Engineer: The target is a DUF2442 domain-containing protein: MNTLAIQTDIRVKNVLIHEDAFSVELMDGRTLTTPLAWFPRLLKANPEQLQKWEICGGGYGIHWEEIDEDISTEGLLRGAAAPQNQRQSLV

The starting minibinder is: MSRLERALKKLKEKLSDKDFEKFKRAIEYIFSDDNAEFNLVYVKDDGGKKKILGIQIIFPSDFPEDKKEFLLKHWSVFVKVLKEVLSQ

The predicted pose of the binder on its target:
């Protein structure tokens, strides 16, 4: 039974653009849905530019050439993409 | 009234009965057994109160596709519910 060892695979399978968010489907079947507002260059882009994404970095990255934006799946999973001032937790 | 109950009451006012029931079931699925993960962006005010500014959600591979597609179709409403439920 080769279905007993479910392994993570954070390479990009697909990207879907929504009105205020984008979803990254991973090769392991997870879906990461992230607000566009976390990436100001994506938020400012028009829908045509947003649809022109490319998989890069051996599958671990997404690149928008017209927007000059690069996003890693590791960074998305960690939540590191959020703006620093929005993530600040005061103790 | 619980935070979930309050959020669902607001949704009921904004959705058809059919859509409300689908949304309610999808939300209950998420929270019944921690069937999704969240990364939150928040700030704390001078009183230490948490205000959620944004939510990233991670749907597991076995998340029901019909529920996922429905939630993503209604993303703005979904985020409002999550902000209500996840506030502390």
């Amino acid at each position: 039974m080769n279905t007993l060892a479910i392994q993570t695979d954070i390479r990009v399978k697909n990207v879907l653009i929504h009105e205020d968010a984008f979803s990254v489907e991973l090769m392991d079947g997870r879906t990461l849905t992230t607000p566009l507002a976390w990436f100001p260059r994506l938020l400012k882009a028009n829908p045509e530019q947003l649809q022109k994404w490319e998989i890069c970095g051996g599958g671990y990255g997404i690149h928008w050439e017209e927007i000059d934006e690069d996003i890693s799946t590791e960074g998305l999973l960690r939540g590191a993409a959020a703006p620093q001032n929005q993530r600040q937790s005061l103790v | 009234m619980s935070r979930l109950e309050r959020a669902l009451k607001k949704l009921k006012e904004k959705l058809s009965d059919k859509d409300f029931e689908k949304f309610k079931r999808a939300i209950e699925y998420i929270f019944s057994d921690d069937n999704a993960e969240f990364n939150l962006v928040y700030v704390k005010d001078d009183g230490g109160k948490k205000k959620i500014l944004g939510i990233q959600i991670i749907f597991p591979s076995d998340f029901p596709e019909d529920k996922k597609e429905f939630l993503l179709k209604h993303w703005s409403v979904f985020v409002k519910v999550l902000k209500e439920v996840l506030s502390q």

Analyst: All structures and binding effects here are predicted from modelled interfaces rather than measured.

Engineer: Is methionine in place of the binder's Tyr42 likely to hurt the interaction?

Analyst: No, predicted binding stays about the same. Tyr42, on the first strand, only grazes target Gln86, so little seems lost when methionine finds no lasting contact. The starting design remains the parent.

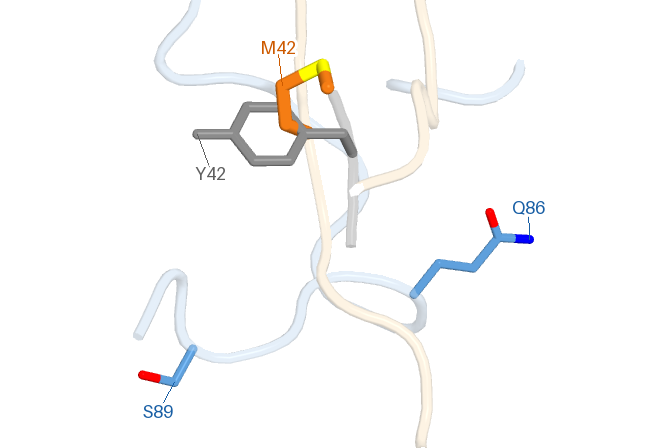
Methionine (orange) in place of Tyr42 (gray), with target Gln86 and Ser89 (blue). These views use one predicted model apiece and draw its polar contacts as dashes; the text goes by what most predictions agree on, which may be fewer bonds.

Engineer: Is the mutant with arginine in place of Gln56 and valine in place of Ile57 worse than the parent?

Analyst: Yes, it is predicted to be worse. On the second strand, Gln56 hydrogen-bonds to target Thr34 and the Leu76 backbone, and rests against Trp38. Arginine trades these for contact with target Ala80, and the binder shifts. Valine keeps the backbone bond to target Thr33.

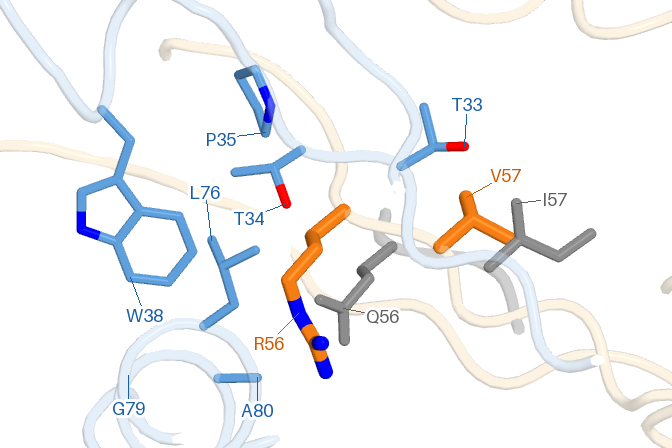
Arginine and valine in place of Gln56 and Ile57, with target Thr33, Thr34, Trp38 and Ala80.

Engineer: I need to at least match the parent. Does alanine in place of Ile55, with leucine in place of Phe59, clear that bar?

Analyst: No, the prediction falls short. Position 55 only skims the target either way. Leucine keeps the second strand's backbone bond to target Thr31 but loses the ring's packing there, which may contribute.

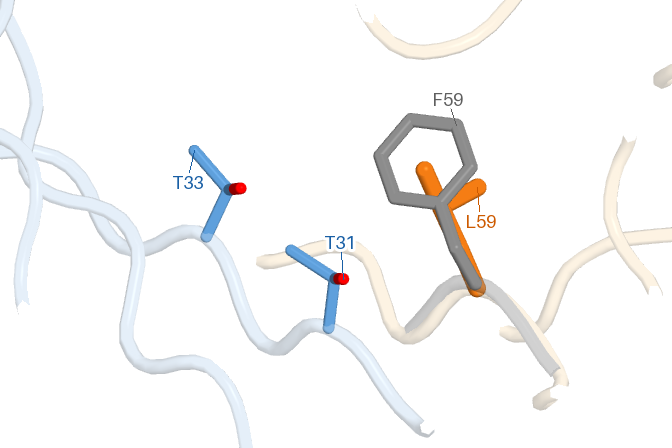
Leucine in place of Phe59, with target Thr31 and Thr33.

Engineer: Would isoleucine in place of Val43, alanine in place of Ile58 and asparagine in place of Phe59 be preferred?

Analyst: No, the parent is predicted to bind far better. Val43 has no stable contact, but Ile58 lies against target Leu32 and Phe59 against Thr31. Smaller side chains may remove that support, though the mutant cannot be placed reliably.

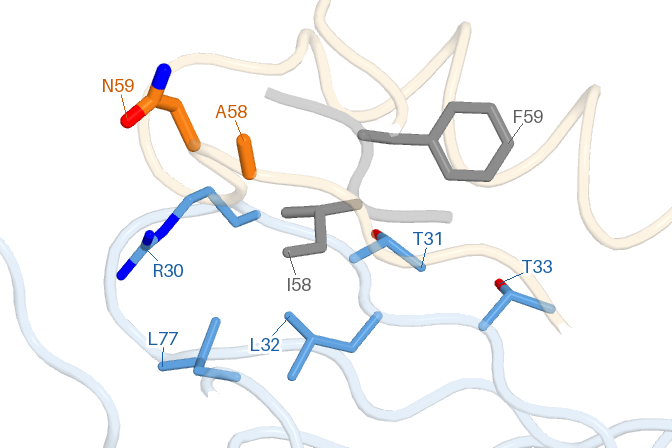
Alanine and asparagine in place of Ile58 and Phe59, overlaid on the parent's pose, with target Thr31 and Leu32.

Engineer: Would histidine in place of Phe59 improve our hit?

Analyst: No, it is a large predicted setback. No dependable binding arrangement emerges. Histidine is aromatic but smaller and more polar, suggesting that the surface at target Thr31 favors a more hydrophobic ring.

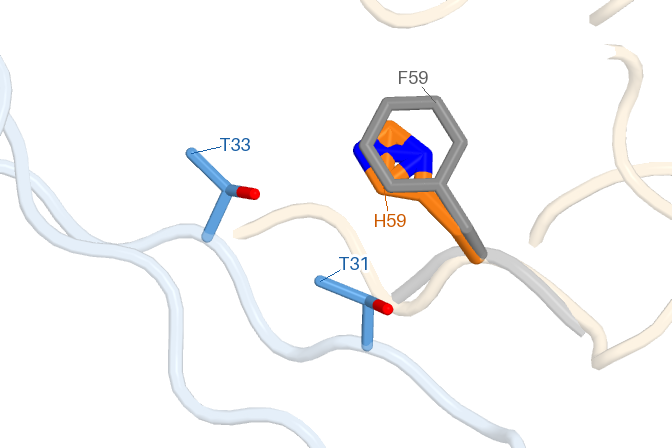
Histidine in place of Phe59, with target Thr31 and Thr33.

Engineer: With only valine in place of Ile57, does the binder hold on differently?

Analyst: Not really; the modelled hold is similar. Both residues bond to target Thr33 through the backbone, which needs no extra methyl group. This points to arginine as the problem in the earlier pair.

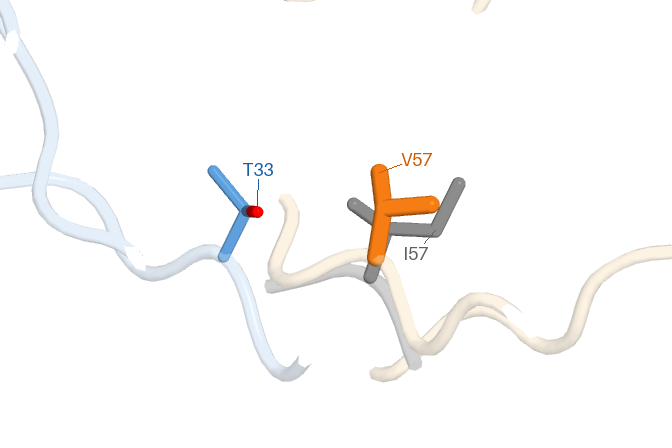
Valine in place of Ile57, with target Thr33.

Engineer: Is valine in place of Gln56 likely to hurt?

Analyst: Yes, weaker binding is predicted. Valine touches target Trp38 and Ala80 in a shifted pose, but cannot make glutamine's hydrogen bonds to Thr34 and Leu76. Arginine loses them too, so they probably matter.

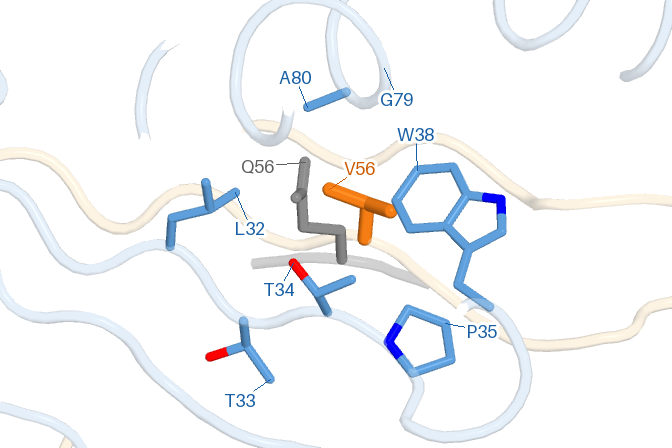
Valine in place of Gln56, with target Thr34, Trp38 and Ala80.

Engineer: Is binding worse with methionine in place of both Asn39 and Ile55, plus glutamine in place of Ile57?

Analyst: Yes, far worse in the prediction. The first strand loses Asn39's hydrogen bond to the target's Leu77 backbone. Position 55 stays marginal and 57 keeps its backbone bond. The binder shifts, bringing Tyr42 instead of Val41 against target Trp38. No single replacement can be blamed.

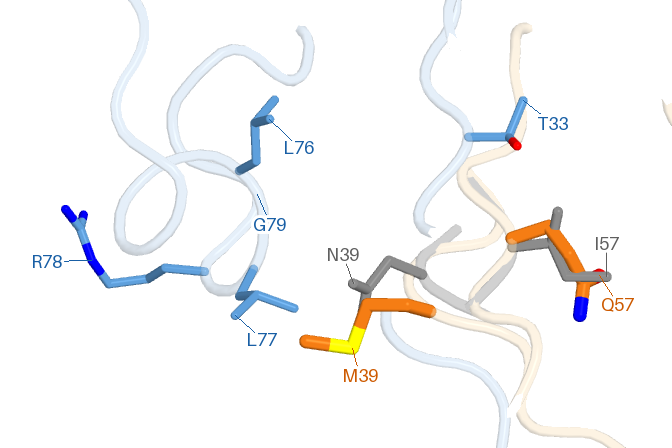
Methionine and glutamine in place of Asn39 and Ile57, with target Thr33 and Leu77.

Engineer: Does glycine in place of Val41 at least match the parent?

Analyst: Yes, and it is predicted to surpass it. Valine sits against target Trp38, Ala82 and Gln86. Glycine hardly touches that area, but neighboring Tyr42 gains a backbone hydrogen bond with target Pro83. Removing bulk may let the backbones meet. This mutant becomes the parent.

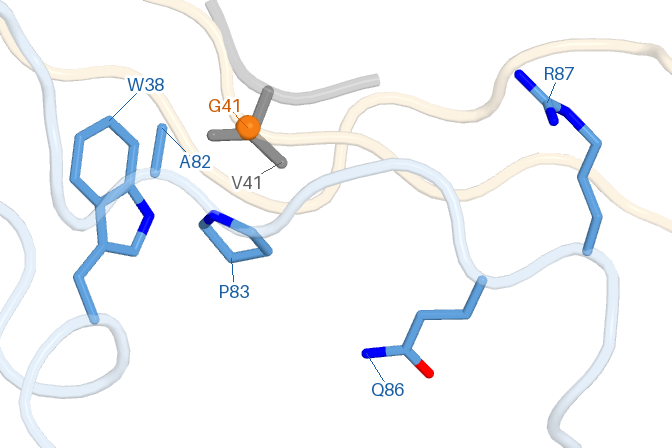
Glycine in place of Val41, with target Trp38, Ala82 and Pro83.

Engineer: Would valine in place of Leu53, serine in place of Lys68 and glutamine in place of Trp75 be preferred?

Analyst: No, the parent's predicted binding is far better. Valine adds packing against target Pro83, but two helix contacts suffer. Serine loses lysine's hydrogen bond and packing with target Thr31, and glutamine only brushes target Asp20, Ala21 and Thr33, which tryptophan covers. Lost reach and surface may both count.

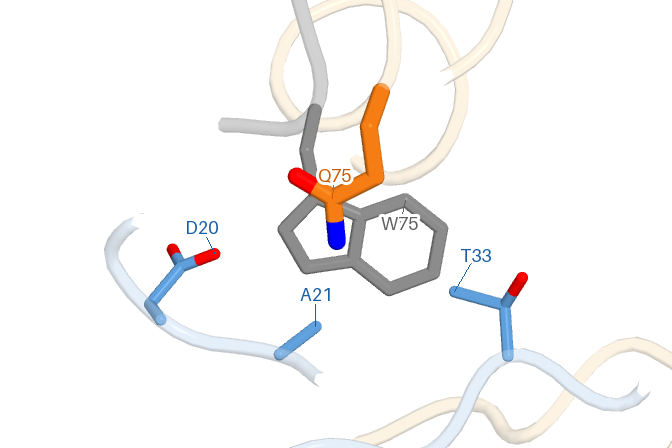
Glutamine in place of Trp75, with target Asp20, Ala21 and Thr33.

Engineer: Would tyrosine in place of Phe59 be an improvement?

Analyst: No, it is predicted to be a lateral change. Tyrosine keeps both the backbone bond and the packing with target Thr31, consistent with a preference for a six-membered aromatic ring.

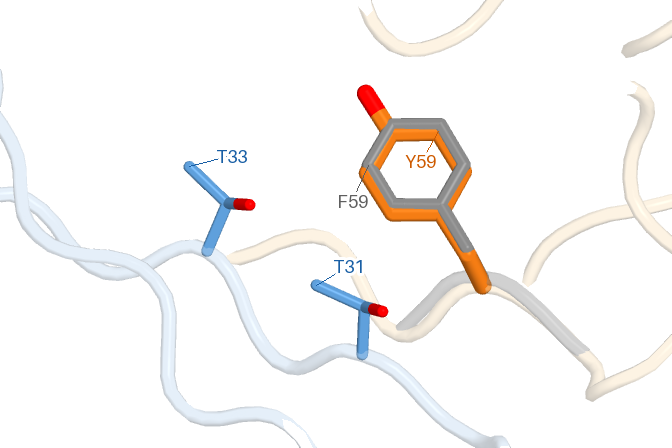
Tyrosine in place of Phe59, with target Thr31 and Thr33.

Engineer: Does the hold change with glutamine in place of Lys44 and glutamate in place of Pro60?

Analyst: Yes, the modelled hold weakens. On the first strand, glutamine removes a positive charge near target Arg87 but also loses contact with Asn85. Loop position 60 grazes target Gly29 and Arg30 either way, though losing proline's rigidity could matter.

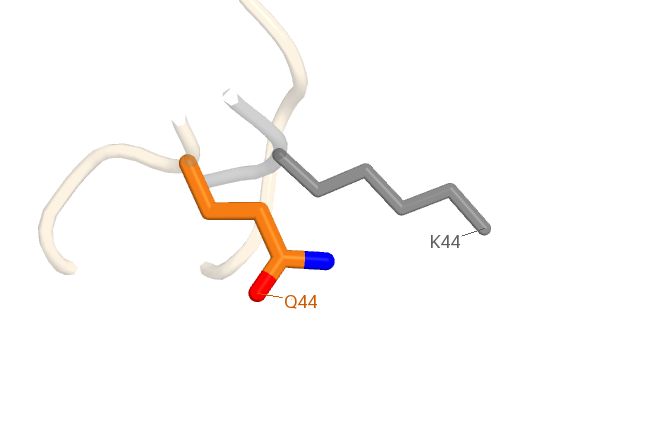
Glutamine in place of Lys44, with the parent overlaid on the mutant's pose.

Engineer: Is methionine in place of Lys50 likely to hurt?

Analyst: No, the predicted interaction is about the same. Neither side chain at this second-strand position stays in contact with the target.

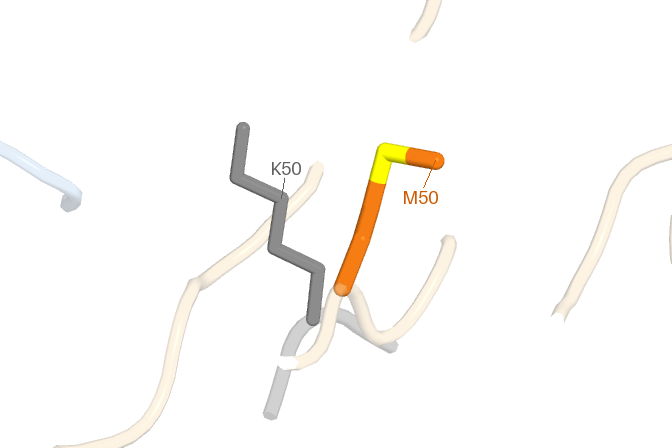
Methionine in place of the binder's Lys50.

Engineer: Is the mutant with valine in place of Gly41 and tyrosine in place of Leu72 worse?

Analyst: Yes, it is computed to be worse. On the third helix, tyrosine keeps leucine's contact with target Thr33, adding packing against His18 and hydrogen bonds to Ser23 and Thr33. However, the pose shifts, and Tyr42 loses its bond to target Pro83. Restored bulk at 41 plausibly outweighs the new contacts, though tyrosine's own effect is unknown.

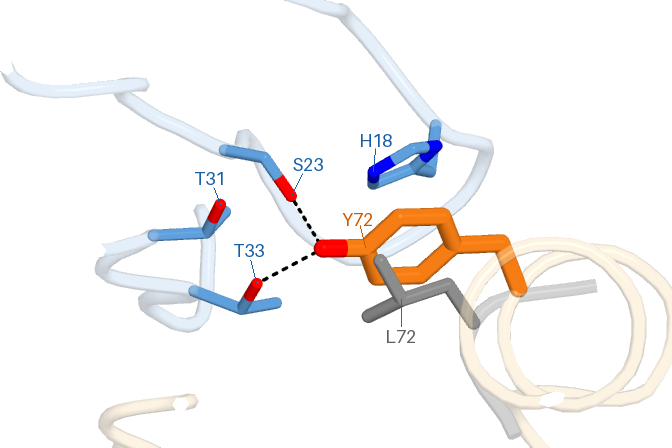
Tyrosine in place of Leu72, with target His18, Ser23 and Thr33.

Engineer: Does serine in place of Gly54, with valine in place of Ile57, meet the parent's standard?

Analyst: Yes, and it exceeds it in the prediction. On the second strand, glycine scarcely reaches target Pro35 and Trp38, whereas serine nestles against both and hydrogen-bonds to Trp38. Valine keeps its backbone bond and is neutral alone in the starting design, so serine is the likelier cause. Both carry forward.

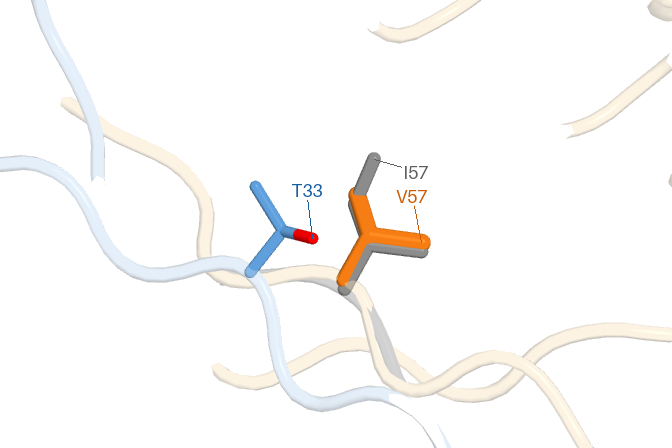
Valine in place of Ile57, with target Thr33.

Engineer: Would proline in place of Asp34, methionine in place of Tyr42 and tyrosine in place of Phe59 be preferred?

Analyst: Yes, better binding is predicted. Proline gives a loop position with no stable contact a nonpolar partner, target Val91. Methionine keeps the bond to target Pro83 and adds packing against Gln84 and Gln86. Tyrosine preserves the contacts with target Thr31, and binder Ile58 now reaches target Leu77. The replacements at 42 and 59 are each neutral in earlier parents, so proline or the combination may be responsible. All three carry forward.

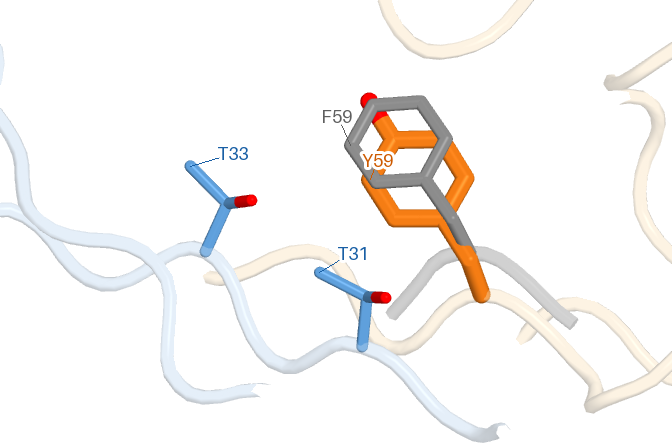
Tyrosine in place of Phe59, with target Thr31 and Thr33.

Engineer: Would leucine in place of Phe38 and glutamate in place of Asp66 improve our hit?

Analyst: No, that is a predicted setback. Leucine keeps the first strand's backbone bond to target Gln88 and contact with Leu90, which binder Ile30 now also touches. Helix position 66 has no lasting contact either way. These contacts do not explain the loss.

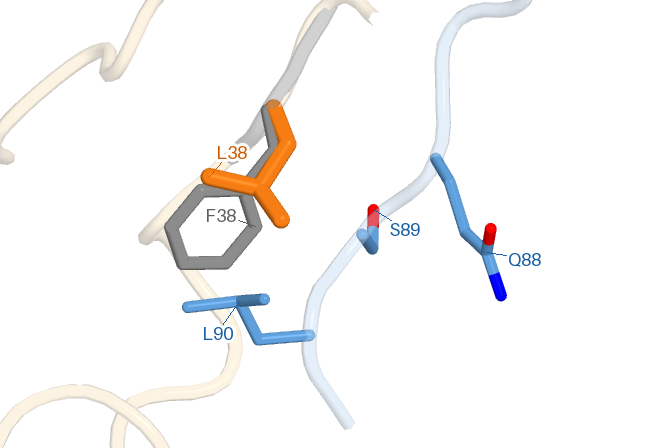
Leucine in place of Phe38, with target Gln88, Ser89 and Leu90.

Engineer: Which design is best overall?

Analyst: The one carrying Pro34, Gly41, Met42, Ser54, Val57 and Tyr59. It is predicted to bind far better than the start, with a confidently modelled interface: MSRLERALKKLKEKLSDKDFEKFKRAIEYIFSDPNAEFNLGMVKDDGGKKKILSIQVIYPSDFPEDKKEFLLKHWSVFVKVLKEVLSQ

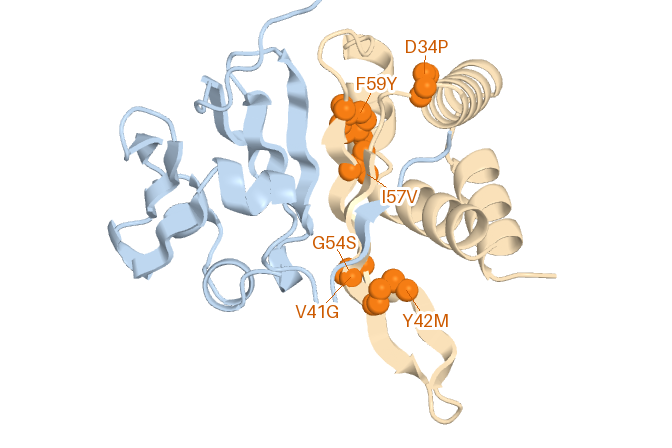
The final complex, with the target pale blue, the binder pale orange and changed side chains as orange spheres.

Engineer: What does this target want from a binder?

Analyst: The predictions favor backbone pairing along two strands: binder positions 38, 40 and 42 with target Gln88, Gln86 and Pro83, and positions 57 and 59 with target Thr33 and Thr31. Around target Trp38, they favor glycine at 41 for room, glutamine at 56 for hydrogen bonds, and probably a small polar serine at 54. Position 59 suits phenylalanine or tyrosine, and 57 accepts isoleucine or valine.

Combined replacements give less certain support to nonpolar packing from the binder's Pro34, Phe38, Met42, Ile58 and Trp75, and hydrogen bonds from Asn39 and Lys68. The predictions argue against histidine at 59, valine or arginine at 56, and bulk at 41 that could keep the backbones apart.